# Substitutions in a minibinder directed at a Pseudovibrio phage tail X family protein

The target was a phage tail X family protein from Pseudovibrio, or possibly one domain of it.

Target sequence: MAELIEVDMDRPLDLICSRYYGHTKGSVEAVLNKNEHLVGIARMVPRGTKISMPVLGQNGTAATLKLWD

Starting binder sequence: SAKARLASELRTLLEFAFVTLREARRDGDPDFARSVARATKHIRKDNIRAFTSDLRLQRRLDKRVDQAVDNALGGDERRAQRAADQALGIVMN

Predicted structure:
Amino acid sequence: MAELIEVDMDRPLDLICSRYYGHTKGSVEAVLNKNEHLVGIARMVPRGTKISMPVLGQNGTAATLKLWD
Amino acid sequence: SAKARLASELRTLLEFAFVTLREARRDGDPDFARSVARATKHIRKDNIRAFTSDLRLQRRLDKRVDQAVDNALGGDERRAQRAADQALGIVMN
């Protein structure tokens, strides 16, 4: 089940994803696949943009949930 | 028409991807660039498959768009634009 969020200030998409999911390489791609309108603005997503944040599977486990050494 | 709609969608997607890939490359962010490239390829694949079930046409378009994205990711913008133009030409014919 995807959560809809609204960007609260101009931010790069990778930072948005990093804060929402943790540090995973798959999150930016997954969000772009779900939100095609972001491709051209991904380097700095404007305030007010609505993003559907997909649920990430095993390869998207947030950093705070991993037993990371 | 369906052809014109696909051509418009593909042109817009590739133009925006080329800008974002250039920005990511200049910023020294190759992981971000690769994520954008993969997403662009996936989005285009969905658009093409919504347009046609002809497997040969799908593969021709996939190849040209993959070439466009890969060249843009590598910084060869002339080859990227050439491949994009070839894909658009295939759509309209």
């Amino acid at each position: 089940m995807a959560e809809l969020i609204e960007v609260d200030m101009d931010r790069p998409l990778d930072l948005i994803c990093s804060r929402y999911y943790g540090h995973t390489k798959g999150s930016v791609e997954a969000v772009l696949n779900k939100n095609e309108h972001l491709v051209g603005i991904a380097r700095m997503v404007p305030r007010g943009t609505k993003i559907s944040m997909p649920v990430l599977g095993q390869n998207g486990t947030a950093a705070t949930l991993k037993l990371w050494d | 028409s369906a052809k014109a709609r696909l051509a418009s969608e593909l042109r817009t997607l590739l133009e925006f991807a080329f800008v974002t890939l250039r920005e990511a490359r200049r910023d020294g962010d190759p992981d971000f660039a690769r994520s954008v490239a993969r997403a662009t390829k996936h989005i285009r694949k969905d658009n093409i498959r919504a347009f046609t079930s002809d497997l040969r046409l799908q593969r021709r378009l996939d190849k040209r768009v993959d070439q466009a994205v890969d060249n843009a990711l590598g910084g060869d913008e002339r080859r990227a634009q050439r491949a994009a133009d070839q894909a658009l030409g295939i759509v309209m014919n």

All structures and changes in binding described here were predicted by a computational model, and none was measured.

## Step 1: D46→R

Introducing D46→R into helix 2 of the binder gave an improvement in predicted binding. The starting design could not be placed reliably on the target, so the aspartate had no contacts available for comparison. The arginine formed a salt bridge with target E36 and a hydrogen bond to the backbone of target N33. The gain plausibly came from offering an acidic site a long, positive side chain in place of a short, negative one. This variant became the current lead.

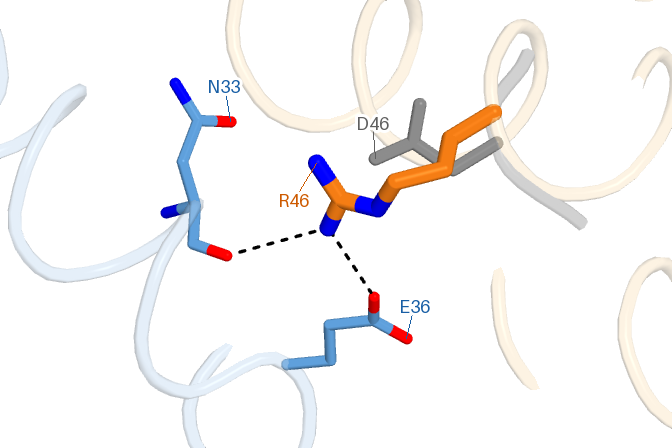
Binder substitution D46→R beside target N33 and E36, with the old side chain in gray, the new one in orange and target residues in blue. Throughout, dashed lines are the polar contacts of just the one model drawn; some don't hold up in repeat predictions, and the text doesn't count them.

## Step 2: R38→M

The R38→M variant's predicted grip on the target was far looser than the current lead's. In helix 2, binder R38 had rested against target E29 and formed a salt bridge with it. With methionine, the model found no dependable binding arrangement. Methionine retains much of arginine's length and flexibility but has no charge, which suggested that the ionic pairing mattered. The lead kept R38.

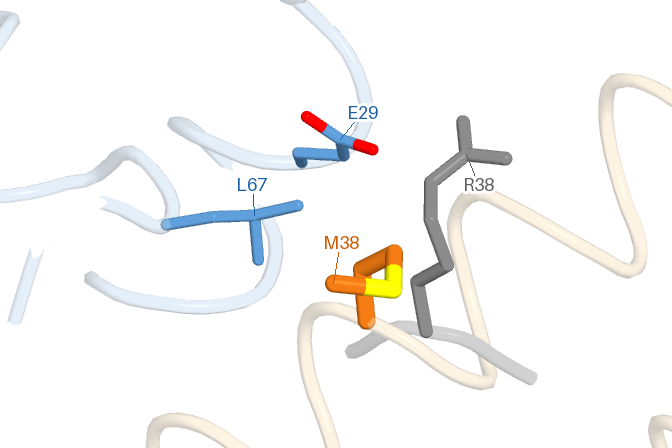
Binder substitution R38→M, shown with target E29 and L67.

## Step 3: F32→D

Following F32→D, the binder was predicted to bind much more weakly. The ring of binder F32, in helix 2, had nestled among target D14, V28, A42 and R43, whereas the variant's placement was uncertain. Aspartate probably removed a broad nonpolar surface while bringing a negative charge close to target D14. The substitution was not retained.

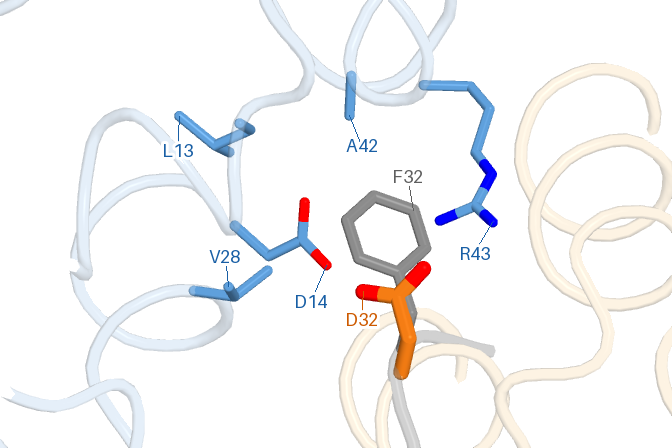
Binder substitution F32→D, overlaid on the earlier design's pose, with target L13, D14, V28, A42 and R43.

## Step 4: E23→D

In the E23→D mutant, modelled target binding was diminished. Binder E23, in helix 1, had lain against target R43, and shortening it left the complex without a well-defined geometry. Since both residues are negative, the likely difference was glutamate's extra methylene group, which supplies reach and packing surface. The current lead was unchanged.

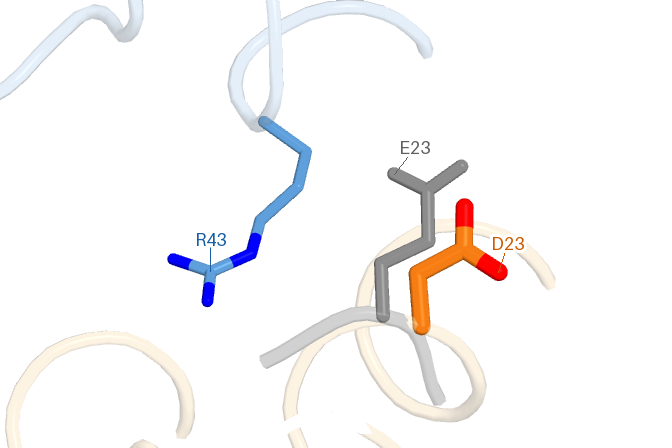
Binder substitution E23→D, shown with target R43.

## Step 5: F32→W

Introducing F32→W brought a steep decline in predicted binding. Phenylalanine had fitted against target D14, V28, A42 and R43, but the tryptophan variant could not be positioned with any certainty. Aromatic character alone thus seemed insufficient, and the larger double ring may have exceeded the available space. The lead kept F32.

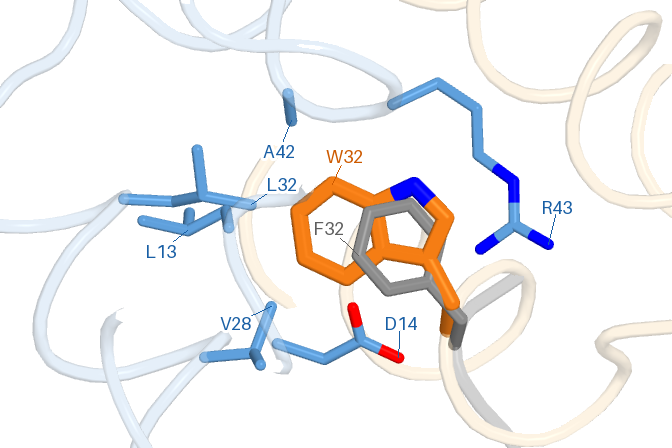
Binder substitution F32→W, overlaid on the earlier design's pose, with target L13, D14, V28, L32, A42 and R43.

## Step 6: A24→R

The A24→R variant's computed hold on the target was much looser than before. Binder A24, in helix 1, had only grazed target R43, and no reliable complex emerged after its replacement. A bulky positive side chain beside the target's own arginine could have caused repulsion, crowding or both. The variant was set aside.

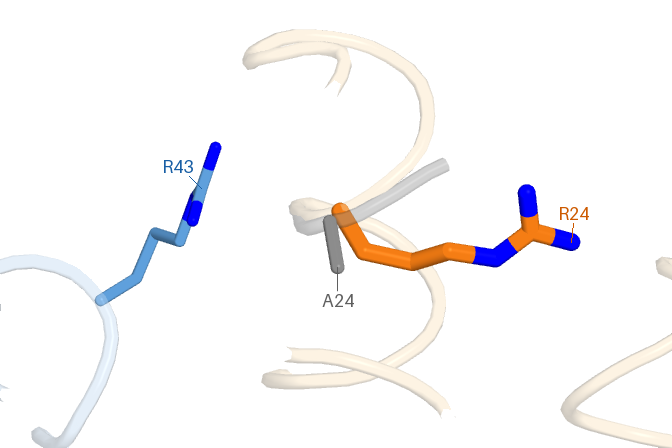
Binder substitution A24→R, overlaid on the earlier design's pose, with target R43.

## Step 7: R38→V

After R38→V, the binder was expected to bind far more weakly. Arginine had supplied both packing and a salt bridge at target E29, while valine left the binding mode unresolved. Valine is short, branched and less favorable in a helix, but the feature it shares with methionine, the absence of a positive charge, offered the simplest explanation for both results. R38 was again retained.

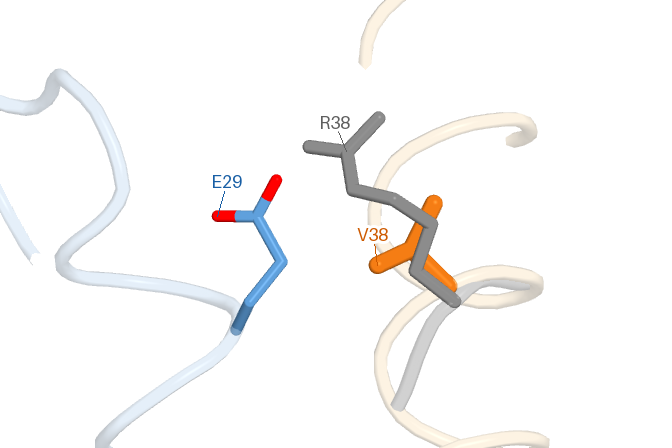
Binder substitution R38→V, shown with target E29.

## Step 8: F16→G

In the F16→G mutant, predicted target binding was greatly enhanced. Binder F16, in helix 1, had pressed against target V39 and G40, whereas glycine made only glancing contact with them. Reduced contact did not by itself explain the gain, particularly as glycine tends to destabilize helices. One possibility was that the ring had been too bulky for this site, where a target helix gives way to a loop, and that its removal let the binder settle more comfortably. The variant, carrying R46 and G16, became the current lead.

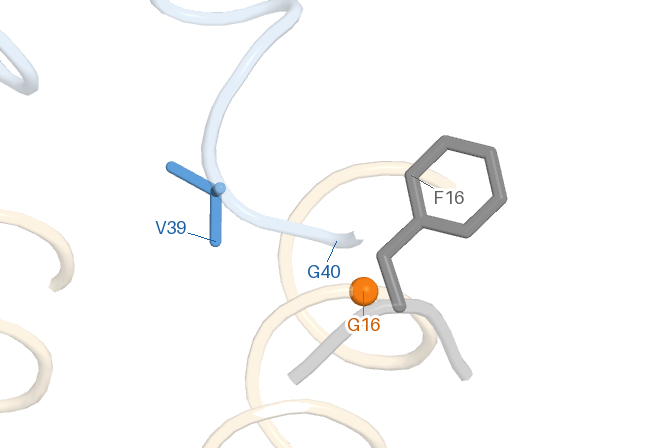
Binder substitution F16→G, shown with target V39 and G40.

## Step 9: D27→P

Introducing D27→P produced a large decline in computed binding. Binder D27, late in helix 1, had leaned on target R43 and formed a salt bridge with it. Proline made no consistent contact with the target, and binder D29 in the adjoining loop also lost its packing against R43. Losing the carboxylate probably loosened this acidic cluster, and proline may additionally have distorted the helix. The lead kept D27.

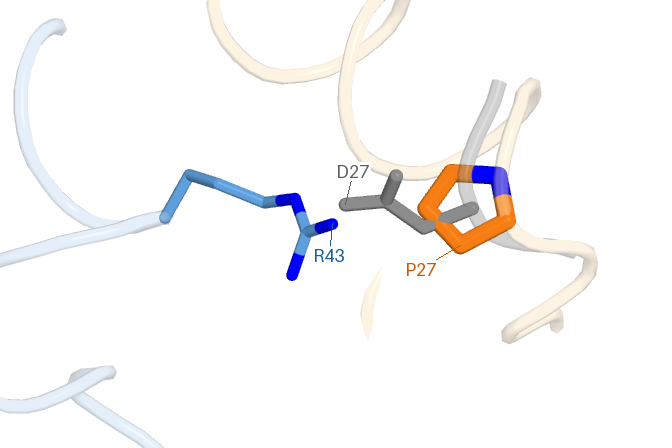
Binder substitution D27→P, shown with target R43.

## Step 10: A24→K

The A24→K variant's modelled grip was far looser than the current lead's. Lysine lay against target R43, which alanine had scarcely reached. However, binder D27 and D29 both lost their packing against that arginine, and D29 lost its salt bridge to it. The added contact therefore appeared to displace more valuable ones. Together with A24→R, this suggested that long, positive side chains at position 24 disturbed the acidic surroundings of target R43. Alanine was retained.

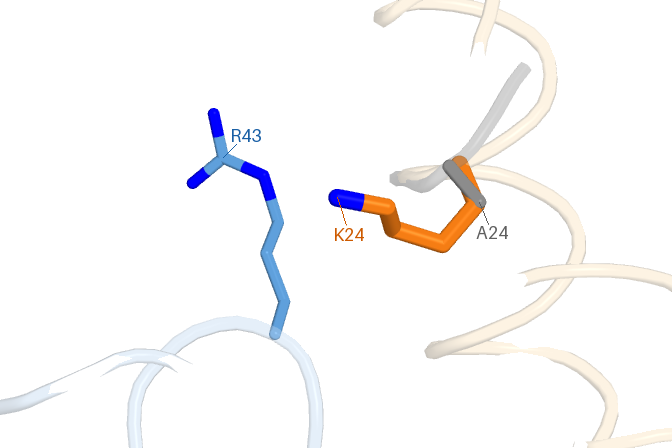
Binder substitution A24→K, shown with target R43.

## Step 11: V36→Y

Following V36→Y, the binder was predicted to engage the target much more weakly. Binder V36, in helix 2, had made a hydrophobic contact with target L32. The tyrosine variant had no trustworthy docked arrangement, perhaps because a large ring with a polar tip could not occupy a space suited to valine. The current lead stood.

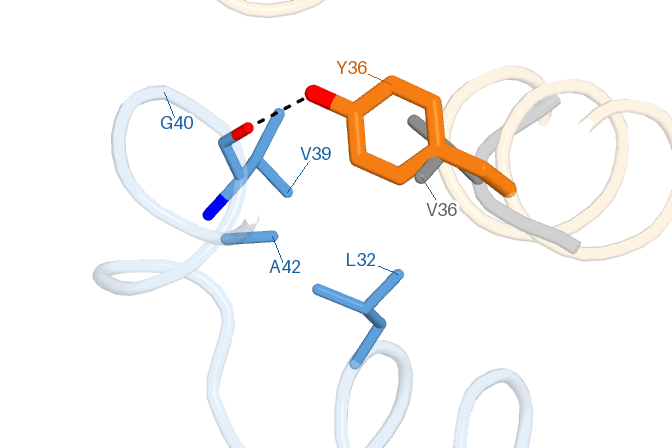
Binder substitution V36→Y, shown with target L32, V39, G40 and A42.

## Step 12: H42→R

In the H42→R mutant, computed target binding was roughly preserved. Both histidine and arginine at this helix 2 position sat against target N33. The arginine gained no salt bridge, which may explain why its positive charge brought no clear benefit. The lead kept H42.

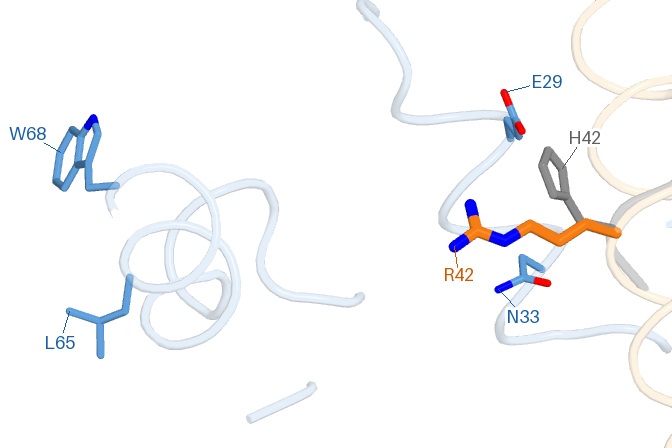
Binder substitution H42→R, shown with target E29, N33, L65 and W68.

## Step 13: D27→N

Introducing D27→N led to a sharp decline in predicted binding. The aspartate's packing and salt bridge with target R43 gave way to a marginal contact, and binder D29 again stopped packing against that residue. Asparagine is close to aspartate in size and lacks proline's backbone constraints, so the missing negative charge was the likeliest common cause of both losses at position 27. The substitution was not carried forward.

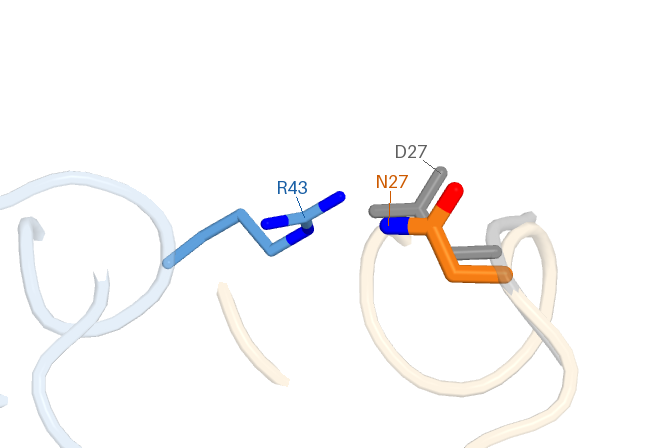
Binder substitution D27→N, shown with target R43.

## Step 14: N47→K

The N47→K variant's predicted grip on the target was tighter than before. Binder N47, in helix 2, had just brushed target E36, whereas the longer, positive lysine formed a salt bridge with it. Binder H42 also gained a hydrogen bond to target E29. Giving target E36 another positive partner beside binder R46 probably helped, although the new hydrogen bond may have contributed as well. This variant became the current lead, carrying G16, R46 and K47.

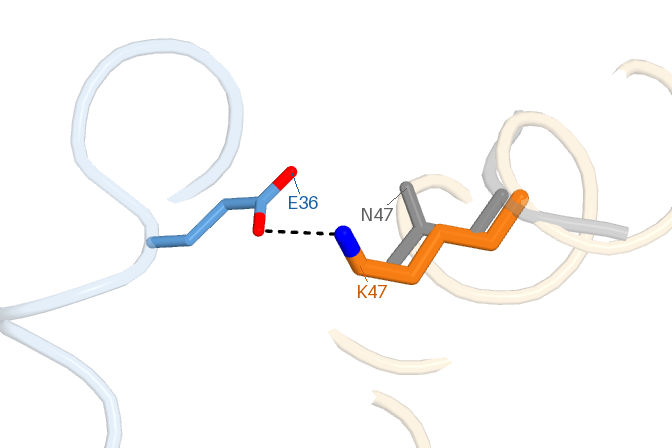
Binder substitution N47→K, shown with target E36.

## Step 15: L55→K

After L55→K, the binder was expected to bind about as strongly as before. Position 55 lay in helix 3, and neither leucine nor lysine made persistent contact with the target, consistent with a site outside the interface. The lead kept L55.

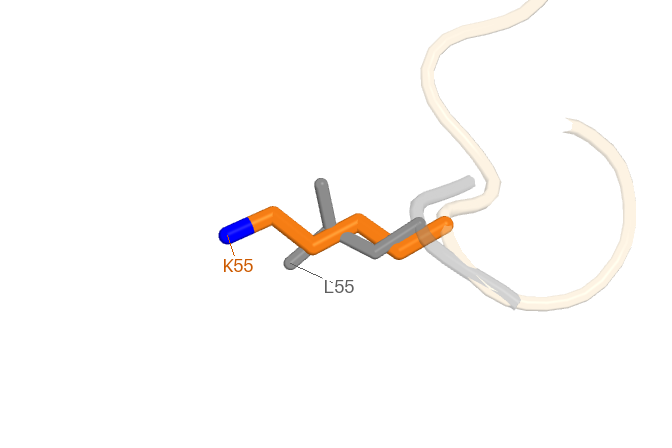
Binder substitution L55→K, with no target residue near enough to be drawn.

## Step 16: A39→D

In the A39→D mutant, modelled target binding was severely diminished. The methyl group of binder A39, in helix 2, had been tucked against target E29 and L32. With aspartate, the model could not settle on a bound orientation. The larger side chain probably crowded this site, while placing a negative charge beside both a glutamate and a nonpolar leucine. The variant was set aside.

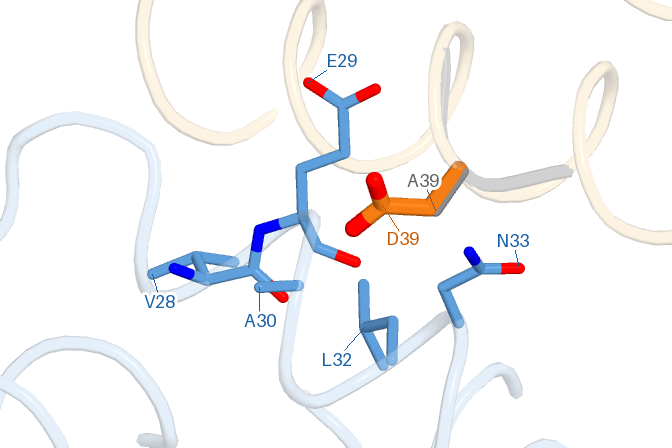
Binder substitution A39→D, overlaid on the earlier design's pose, with target V28, E29, A30, L32 and N33.

## Step 17: F32→Y

Introducing F32→Y resulted in a large decline in predicted binding. Tyrosine kept the contacts with target D14, A42 and R43 and added a hydrogen bond to the backbone of A42. It lost the contact with target V28, however, and binder D29 no longer rested against target R43. Accommodating the hydroxyl may have shifted the ring at a cost that the hydrogen bond did not repay. Alongside the aspartate and tryptophan results, this pointed to a site closely matched to phenylalanine, which was retained.

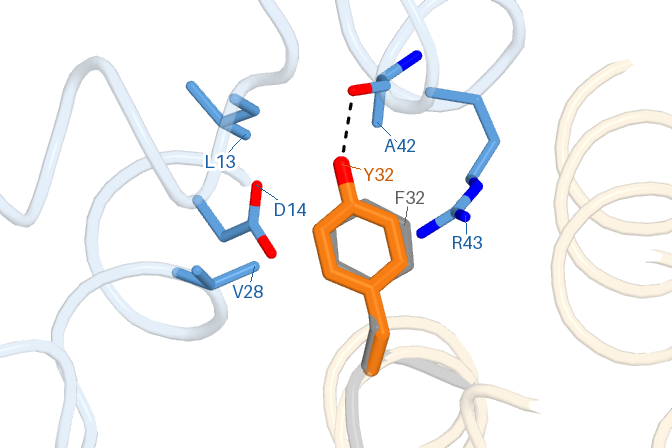
Binder substitution F32→Y, shown with target L13, D14, V28, A42 and R43.

## Step 18: A39→R

The A39→R variant's computed hold was far looser than the current lead's. Where alanine had fitted against target E29 and L32, arginine left the binder's position in doubt. Its charge could in principle have complemented target E29, yet side chains of both signs fared badly here. Limited space was therefore the more plausible constraint, and the lead kept A39.

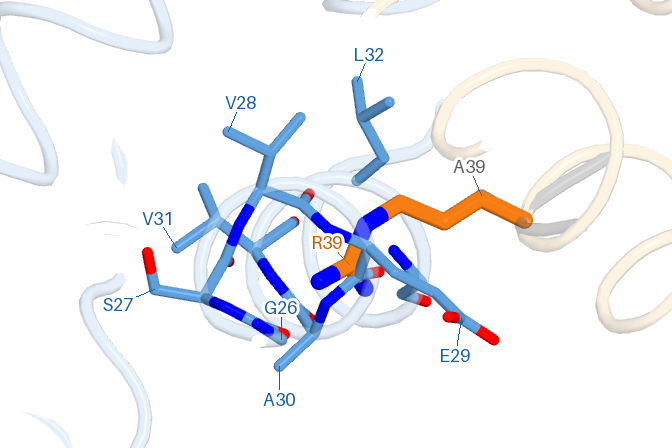
Binder substitution A39→R, overlaid on the earlier design's pose, with target residues G26 through N33.

## The final design

The best design overall was the lead established in step 14, which combined F16→G, D46→R and N47→K. It was predicted to bind far better than the starting design, and its interface was modelled with confidence.

Final binder sequence: SAKARLASELRTLLEGAFVTLREARRDGDPDFARSVARATKHIRKRKIRAFTSDLRLQRRLDKRVDQAVDNALGGDERRAQRAADQALGIVMN

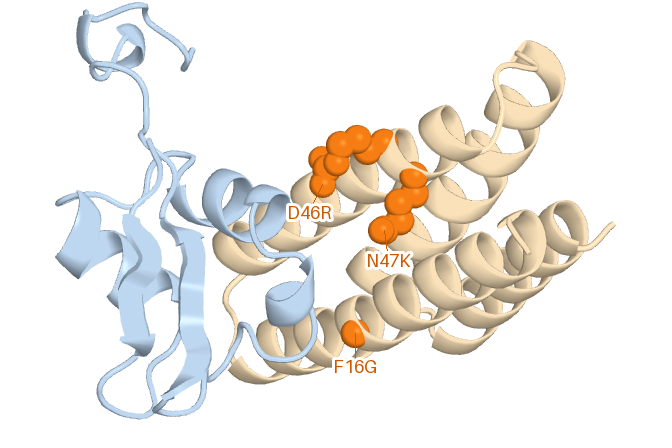
The whole final complex, with the target in pale blue, the binder in pale orange and the side chains that differ from the start as orange spheres.

## What the predictions favored against this target

The predictions favored a binder that matched two oppositely charged regions of the target. Around target R43, they called for acidic binder residues: E23 for its apparent reach, and D27 and D29 for their salt bridges. Along the target helix bearing E29 and E36, they called for long, positive side chains, with binder R38 pairing with the former and binder R46 and K47 with the latter. Hydrogen bonds from binder H42 to target E29 and from binder R46 to target N33 accompanied these pairs. Positive charge that found no ionic partner, at binder position 42 or 55, made little difference.

Between these regions, the predictions favored nonpolar binder residues of closely matched size: phenylalanine at 32, a compact valine at 36 and alanine at 39. At binder position 16, facing target V39 and G40, glycine was strongly preferred to phenylalanine, although no intermediate size was tried. Binder L13, S35 and I43 added packing, and binder T20 formed hydrogen bonds to the backbone of target V39 and G40. These positions, like binder D29, were never varied, so their roles rested on modelled contacts alone.

The binder changes to avoid, according to the predictions, were removing the charge at 27 or 38, shortening E23, placing a long positive residue at 24, enlarging 36 or 39, and replacing F32 even with another aromatic residue. A new contact was generally a poor trade when it disturbed the existing arrangement around target R43.